Substitutions in a minibinder against a bacterial cupin

Target, a bacterial cupin: MDHDPLTAPIAGIETQDFVGAKIDSLAVGDARVKRMILPVGSRWSKGVKPIVGTEFCEHAHVGFLARGRFAGTYADGDTFDYQAPAIIAVDAGHDSWVEGDEEVVLIQFDFETETLERLGLTQRKRG

Starting minibinder, 65 residues: MDKEKLKKLYERLKKAKFFDDFDKEEVELLEKRKPKVETEEDLIEFIKLMLKFIDKVAEKKAKKQ

The site is a largely hydrophobic face of the target's strands, including Leu26, Val28, Val33, Phe64, Ile107 and Phe109. Target loops surround it, supplying Gly29 and Asp30, Pro85 to Ile87, Phe111 and Glu114, and a stretch near the N-terminus. The starting binder covers this face with helix 1, the loop that follows it, and helix 3. Nothing here is measured in the lab: the structures are predicted, and each effect is judged by computation.

Each mutant is made from the running best, initially the starting design, and compared with it. Substitutions always refer to the binder.

With F22L present, the binder's predicted hold on the target stays about the same. Binder Phe22, a loop residue, only grazes target Val28, and the smaller leucine makes no lasting contact. Nearby, binder Phe18 loses its contacts with target Ala31 and Phe109. The ring at position 22 seems to contribute little, and the substitution is not kept.

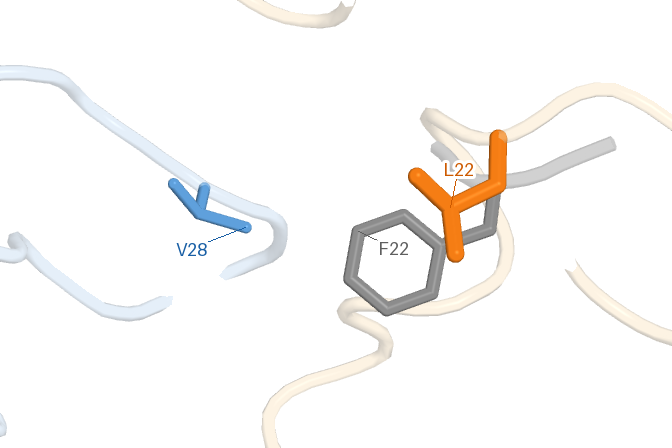
F22L beside target Val28, with the old side chain in gray, the new one in orange and target residues in blue. The close-ups each come from a single predicted structure, whose polar contacts are dashed; the text follows the consensus of the predictions, so the two can differ.

Were the binder to take on K61Q, the expected result would be no real change in binding. Lys61, late in binder helix 3, hydrogen bonds to the backbone of target Ala27. Glutamine only brushes target Leu26 and Ala27, and binder Ile54 loses contact with target Val28. This peripheral hydrogen bond appears dispensable, but nothing is gained and Lys61 stays.

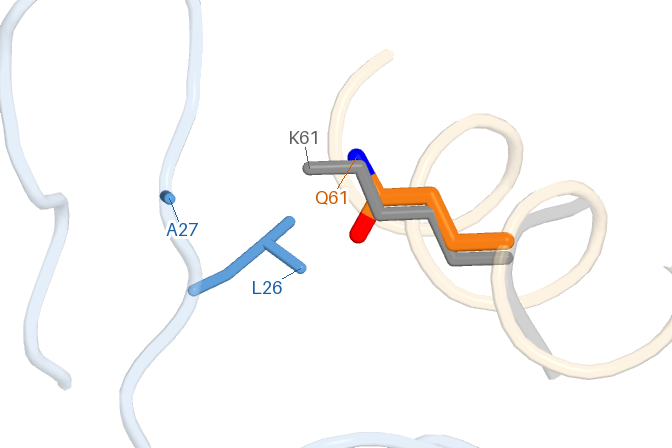
K61Q with target Leu26 and Ala27.

For the mutant combining F18T, E40T, L51F and K61S, predicted affinity declines sharply. In the running best, binder Phe18 lies against target Val28, Ala31, Val33 and Phe109, and binder Leu51 against target Ile107. Binder Glu40 and Lys61 hydrogen bond to the target backbone at Ile87 and Ala27, respectively. The mutant cannot be placed reliably, so its contacts are unknown. Removing the ring at 18 or crowding the interface at 51 could be responsible, but neither is tested alone. The set is discarded.

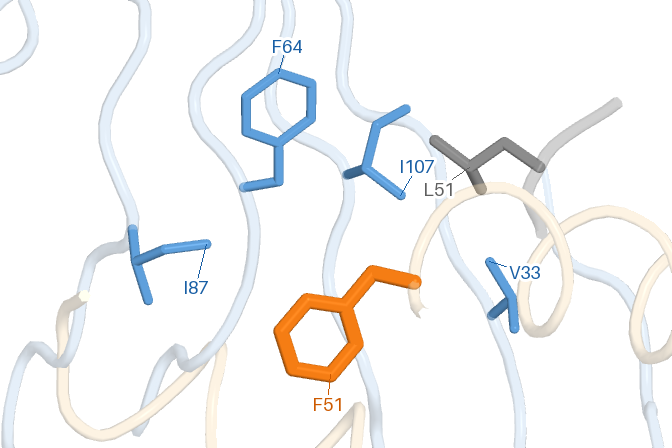
L51F with target Val33, Phe64, Ile87 and Ile107, the mutant laid onto the earlier design's pose.

Assessed next is M50R; the modelled binder falls far short of the running best. Met50 in binder helix 3 rests against target Phe109, within the hydrophobic face. With arginine there is no dependable placement of the binder. A likely reason is the cost of burying a charge where a flexible nonpolar side chain fits, and Met50 is retained.

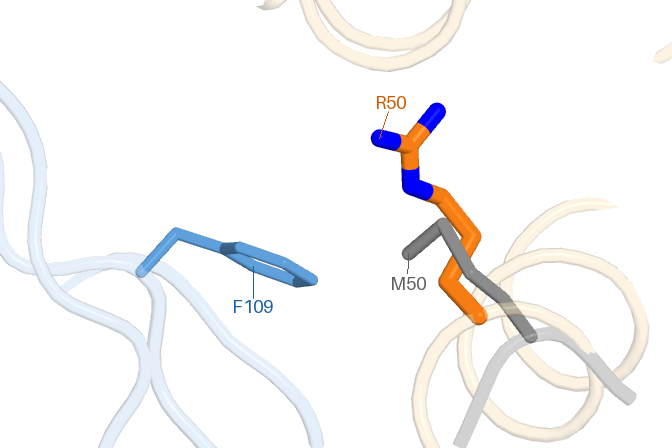
M50R with target Phe109.

If the binder is given K17Y, it is predicted to bind the target much worse. Lys17, in the loop after binder helix 1, has only glancing contact with target Gly29 and Asp30, and the tyrosine mutant yields no trustworthy complex. Losing so little contact hardly explains the drop. Possibly a bulky ring cannot be accommodated where the two loops meet. The tyrosine is dropped.

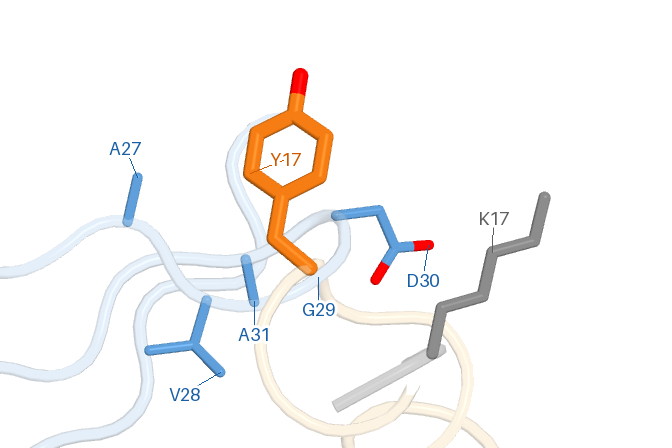
K17Y with target Ala27 through Ala31, the mutant superposed on the earlier design's pose.

Next to the running best, the K48W mutant is computed to bind about equally well. Lys48 in binder helix 3 lies against target Phe64. Tryptophan keeps that contact and also reaches target Leu6, yet the extra nonpolar surface brings no evident benefit. The starting design remains the running best.

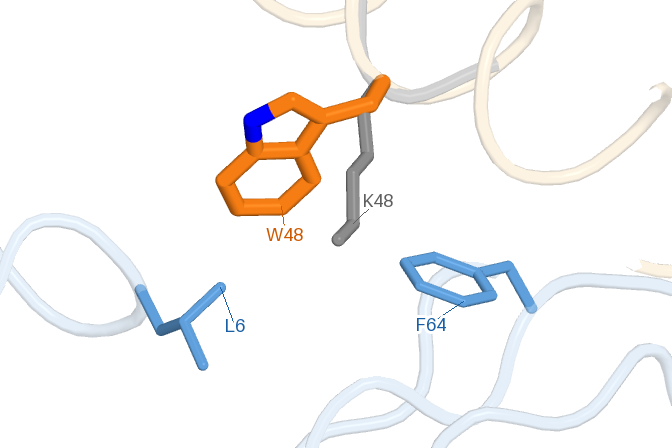
K48W with target Leu6 and Phe64.

With A62S in place, the modelled grip on the target holds steady. Ala62, near the end of binder helix 3, skims target Ala11 and Gly12, and serine settles more closely against Gly12. A small added contact at the rim seems to matter little, and it is not carried forward.

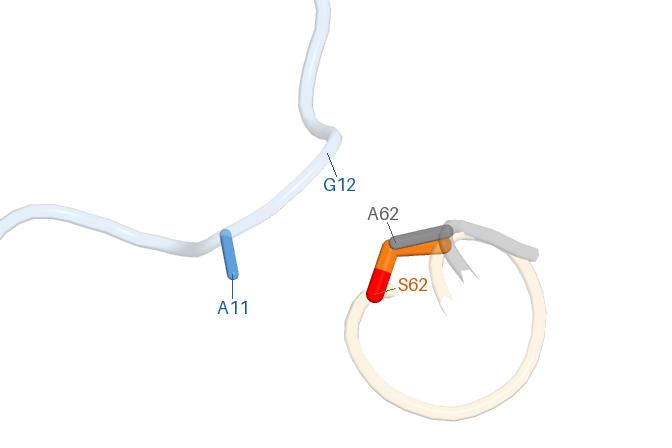
A62S with target Ala11 and Gly12.

Were the binder to take on K17G, the predicted result would be a large improvement in binding. Where lysine grazes target Gly29 and Asp30, glycine grazes only Gly29, but the binder as a whole shifts on the target. In helix 1, binder Lys5 gains contact with target Ile87, binder Leu6 meets target Phe64, and binder Lys8 hydrogen bonds to the backbone of target Gly120. In exchange, binder Met1 leaves target Ile87, and binder Lys5 gives up target Leu121 and its hydrogen bond to the Thr122 backbone.

Glycine has no side chain and allows backbone angles that other residues disfavor. It may let the loop turn closely past the target so that the helices seat better, which would also fit the poor result with tyrosine. K17G becomes the running best.

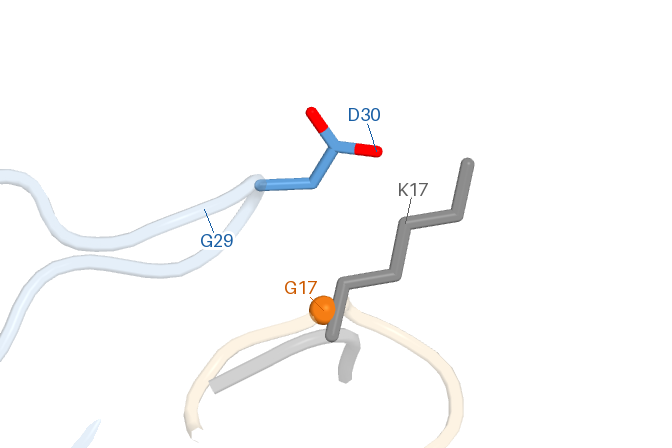
K17G with target Gly29 and Asp30.

For the I44L mutant, computed affinity is essentially unchanged. In the shifted pose, Ile44 of binder helix 3 touches target Leu6, Ala66 and Pro85. Leucine, the same size but branched differently, keeps Leu6 and Pro85 and loses Ala66. The exact shape here seems unimportant, and the running best stands.

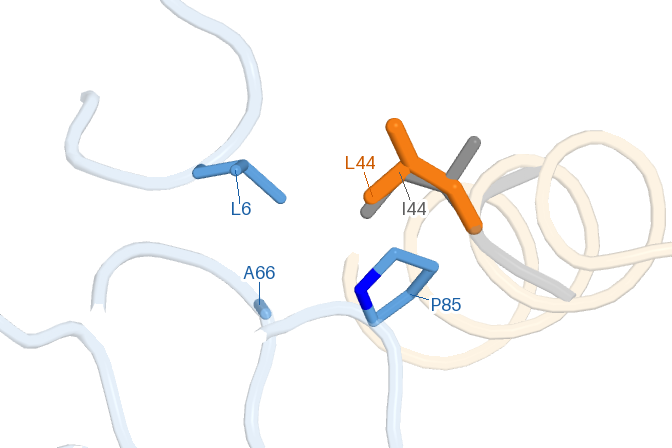
I44L with target Leu6, Ala66 and Pro85.

Assessed together are D21E, E40D, I44L and D55Q; the binder is predicted to outperform the running best. In the binder loop, Asp21 scarcely reaches target Val28, whereas the longer Glu21 lies against it and hydrogen bonds to the backbone of target Gly29. In binder helix 3, Asp40 keeps its predecessor's contact with target Pro85, and Gln55 does the same with target Ile10. Binder Leu44 retains only target Pro85, while binder Val57 gains target Leu26.

The added reach at position 21 is a plausible contributor, and I44L alone is neutral, but no single substitution can be credited. All four join K17G in the new running best.

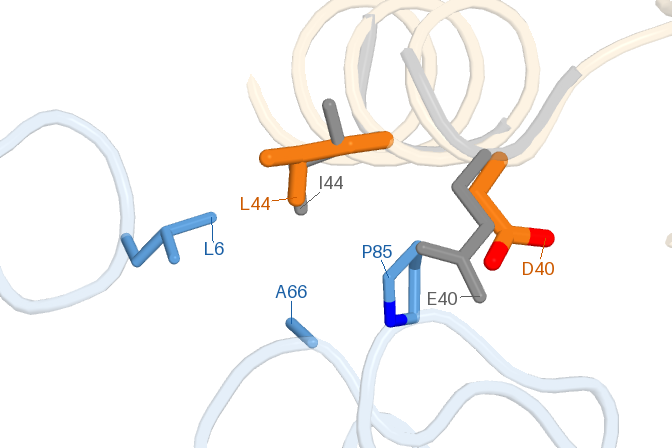
I44L and E40D with target Leu6, Ala66 and Pro85.

If the binder is given K5E, E21D, E45K and F53H, it is expected to bind worse. Binder Glu5 keeps the contact with target Ile87 and adds a hydrogen bond to target Thr122, but binder Asp21 loses target Val28 and Gly29. Positions 45 and 53 in helix 3 have no stable target contact before or after. Elsewhere, binder Phe46 gains target Phe64, while binder Val57 and Lys61 both come away from target Leu26. The decline fits a role for Glu21, although the other substitutions could also matter, for instance by altering the binder's own packing. None is kept.

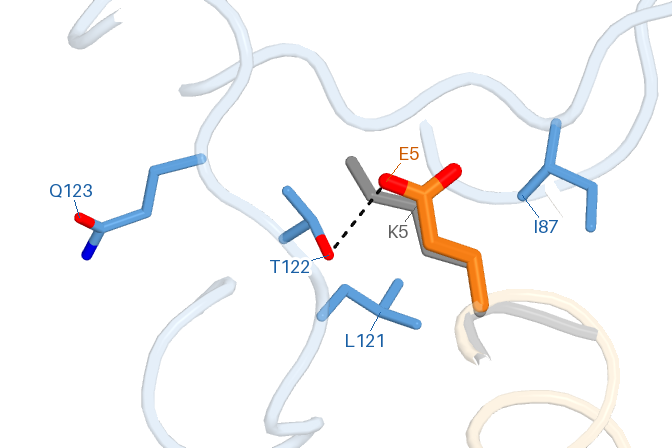
K5E with target Ile87, Leu121, Thr122 and Gln123.

Compared with the running best, the L44Y mutant binds about as well in the prediction. Binder Leu44 touches target Pro85, and tyrosine adds target Leu6, while binder Lys48 loses its contact with that same leucine. One contact may simply replace the other. The position evidently has room for a ring, but Leu44 stays.

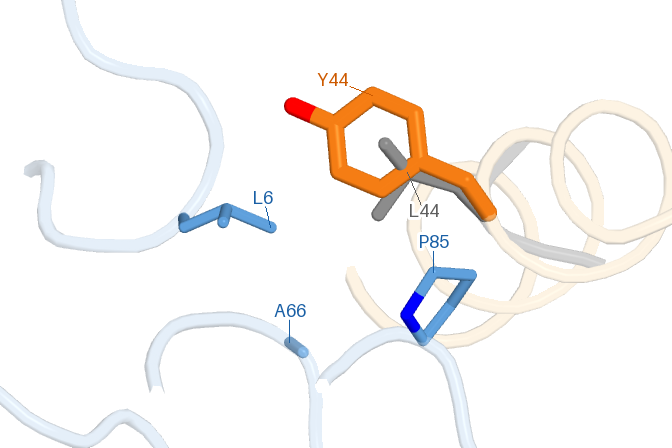
L44Y with target Leu6, Ala66 and Pro85.

With K36G present, the binder's expected hold neither tightens nor loosens. Position 36 lies in binder helix 2, and neither lysine nor glycine engages the target there. Glycine can weaken a helix, but no cost to binding shows here. The substitution is not adopted.

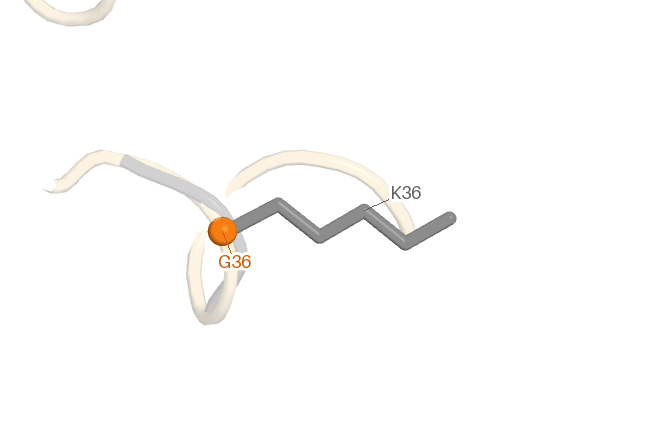
K36G, with no target residue close enough to be drawn.

Were the binder to take on L6H, A16L, E21P and K61Y, the computed result would be a large loss of binding. All four original residues engage the target: binder Leu6 at target Phe64 and Ile87, Ala16 at Asp30 and Phe111, Glu21 at Val28 and Gly29, and Lys61 at Leu26 and Ala27. None of the replacements holds a contact, so the hydrogen bonds to the target backbone at Asp30, Gly29 and Ala27 disappear. The binder moves, and its Arg12, Leu43 and Val57 lose target Phe111, Ile87 and Leu26, respectively. Polarity at 6, bulk at 16 or a constrained backbone at 21 could each contribute, but the effects cannot be separated. The mutant is set aside.

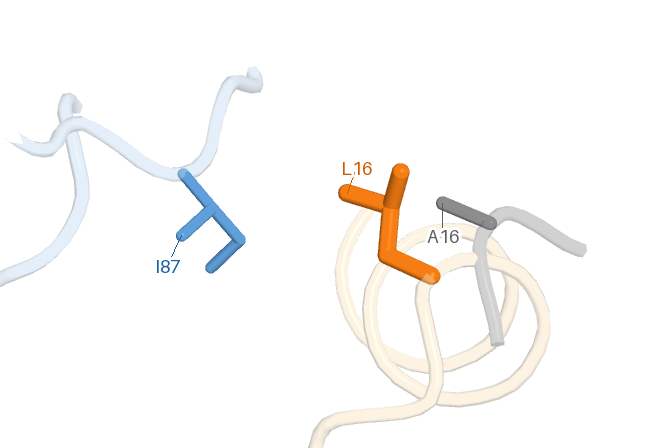
A16L with target Ile87, the old binder laid onto the new pose.

For the mutant carrying L13F, D40I, Q55W and A58I, modelled affinity falls steeply. In the running best, binder Leu13 sits against target Phe109 and Phe111, while binder Asp40, Gln55 and Ala58 meet target Pro85, Ile10 and Leu26, respectively. The mutant's position on the target is too uncertain to read contacts from. Every replacement is bulkier, so overfilling the interface is a reasonable guess, with no one position identifiable as the cause. The running best is unchanged.

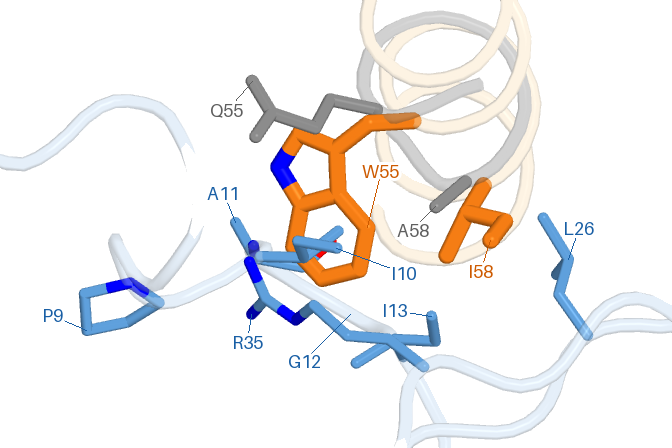
Q55W and A58I with target Pro9 through Ile13, Leu26 and Arg35, the mutant laid onto the earlier design's pose.

Assessed on its own is K8N; the binder is predicted to perform like the running best. Lys8 in binder helix 1 hydrogen bonds to the backbone of target Gly120 and leans on Leu121. The shorter asparagine only skims target Leu119 to Leu121. As at position 61, a lysine's hydrogen bond at the rim appears expendable. Lys8 remains.

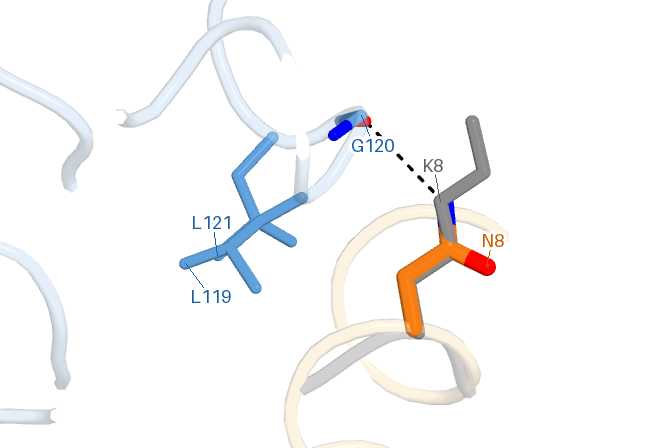
K8N with target Leu119, Gly120 and Leu121.

If the binder is given A16S, it is expected to bind no differently. At the end of binder helix 1, alanine and serine both contact target Asp30 and Phe111 and form a backbone-to-backbone hydrogen bond with Asp30. That bond needs no particular side chain, and serine is presumably small enough to preserve the close approach. Ala16 is kept.

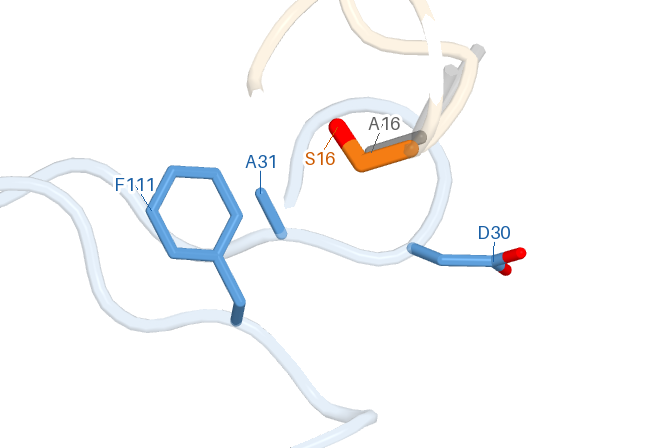
A16S with target Asp30, Ala31 and Phe111.

Beside the running best, the K5H mutant is modelled to bind equally well. Lys5 in binder helix 1 rests on target Ile87. Histidine keeps this contact and adds target Leu121, while binder Ile47 loses target Ala66. These changes may be minor or may offset each other, and the histidine is not taken forward.

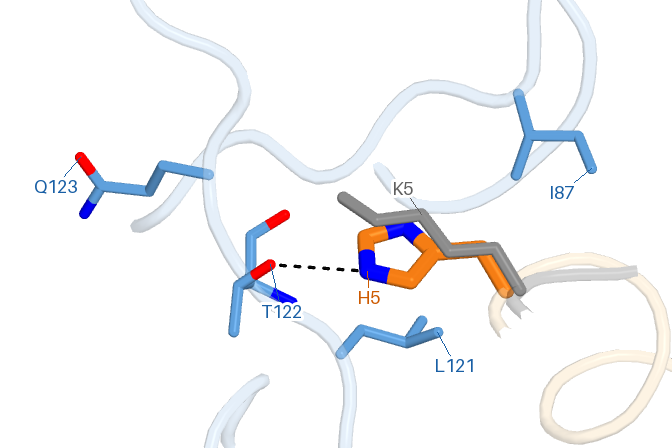
K5H with target Ile87, Leu121, Thr122 and Gln123.

With K48I in place, the predicted hold on the target is about the same. Binder Lys48 now lies against target Pro5 and Leu6, and isoleucine does likewise, while binder Lys61 loses contact with target Leu26. The hydrocarbon part of lysine may already supply what this spot needs, in keeping with the neutral tryptophan result earlier. Lys48 stays.

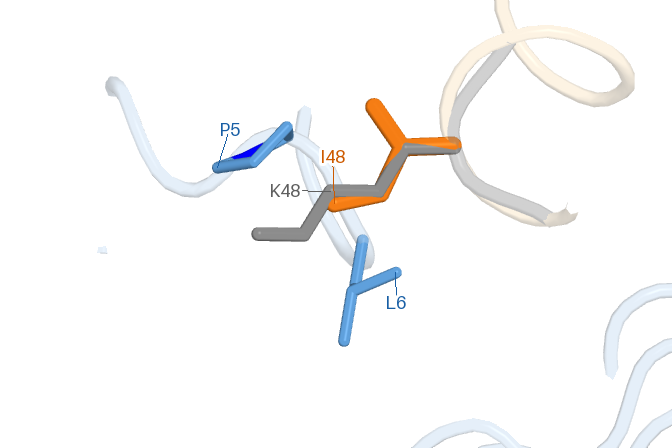
K48I with target Pro5 and Leu6.

The best design overall carries K17G, D21E, E40D, I44L and D55Q. It is predicted to bind far better than the start, and its interface is modelled with confidence.

Its sequence: MDKEKLKKLYERLKKAGFFDEFDKEEVELLEKRKPKVETDEDLLEFIKLMLKFIQKVAEKKAKKQ

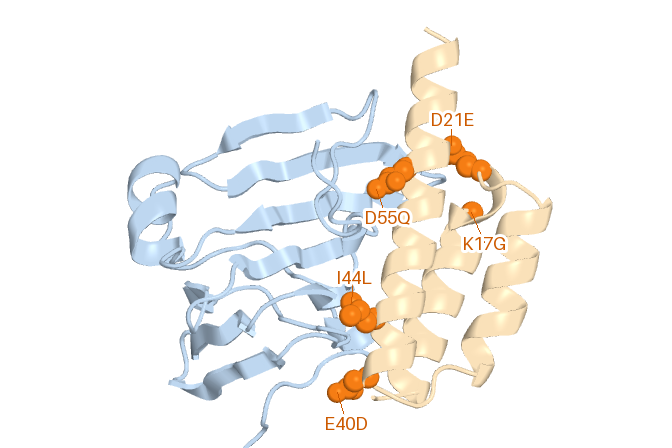
The whole final complex, with the target in pale blue, the binder in pale orange and the side chains that differ from the start as orange spheres.

The predictions favor a binder that covers this cupin's hydrophobic face with closely fitted nonpolar side chains. Binder Leu6, Leu9 and Leu13 in helix 1 together cover target Phe64, Ile87, Phe109 and Phe111, and binder Phe18 reaches target Val28, Val33 and Phe109. Along binder helix 3, Leu43, Ile47, Met50, Leu51, Ile54, Val57 and Ala58 form a strip running from target Pro85 across Phe64 and Ile107 to Leu26. Binder Arg12 adds a salt bridge to target Glu114. Of these, only Met50 is changed alone, so the case for the rest comes mainly from their modelled contacts.

Beside the target's Gly29 and Asp30, the predictions favor small binder residues: glycine at 17, the clearest single gain, and alanine or serine at 16. Glutamate at 21 appears preferable to aspartate, though only combined substitutions support this. Binder positions 5, 8, 22, 36, 44, 48, 61 and 62 tolerate the single substitutions tried, and added contacts among them bring no predicted gain. The predictions argue against a buried charge at 50 and a bulky ring at 17. They also disfavor the combinations that put polar residues in place of binder Leu6 or Phe18, or that enlarge several interface side chains at once.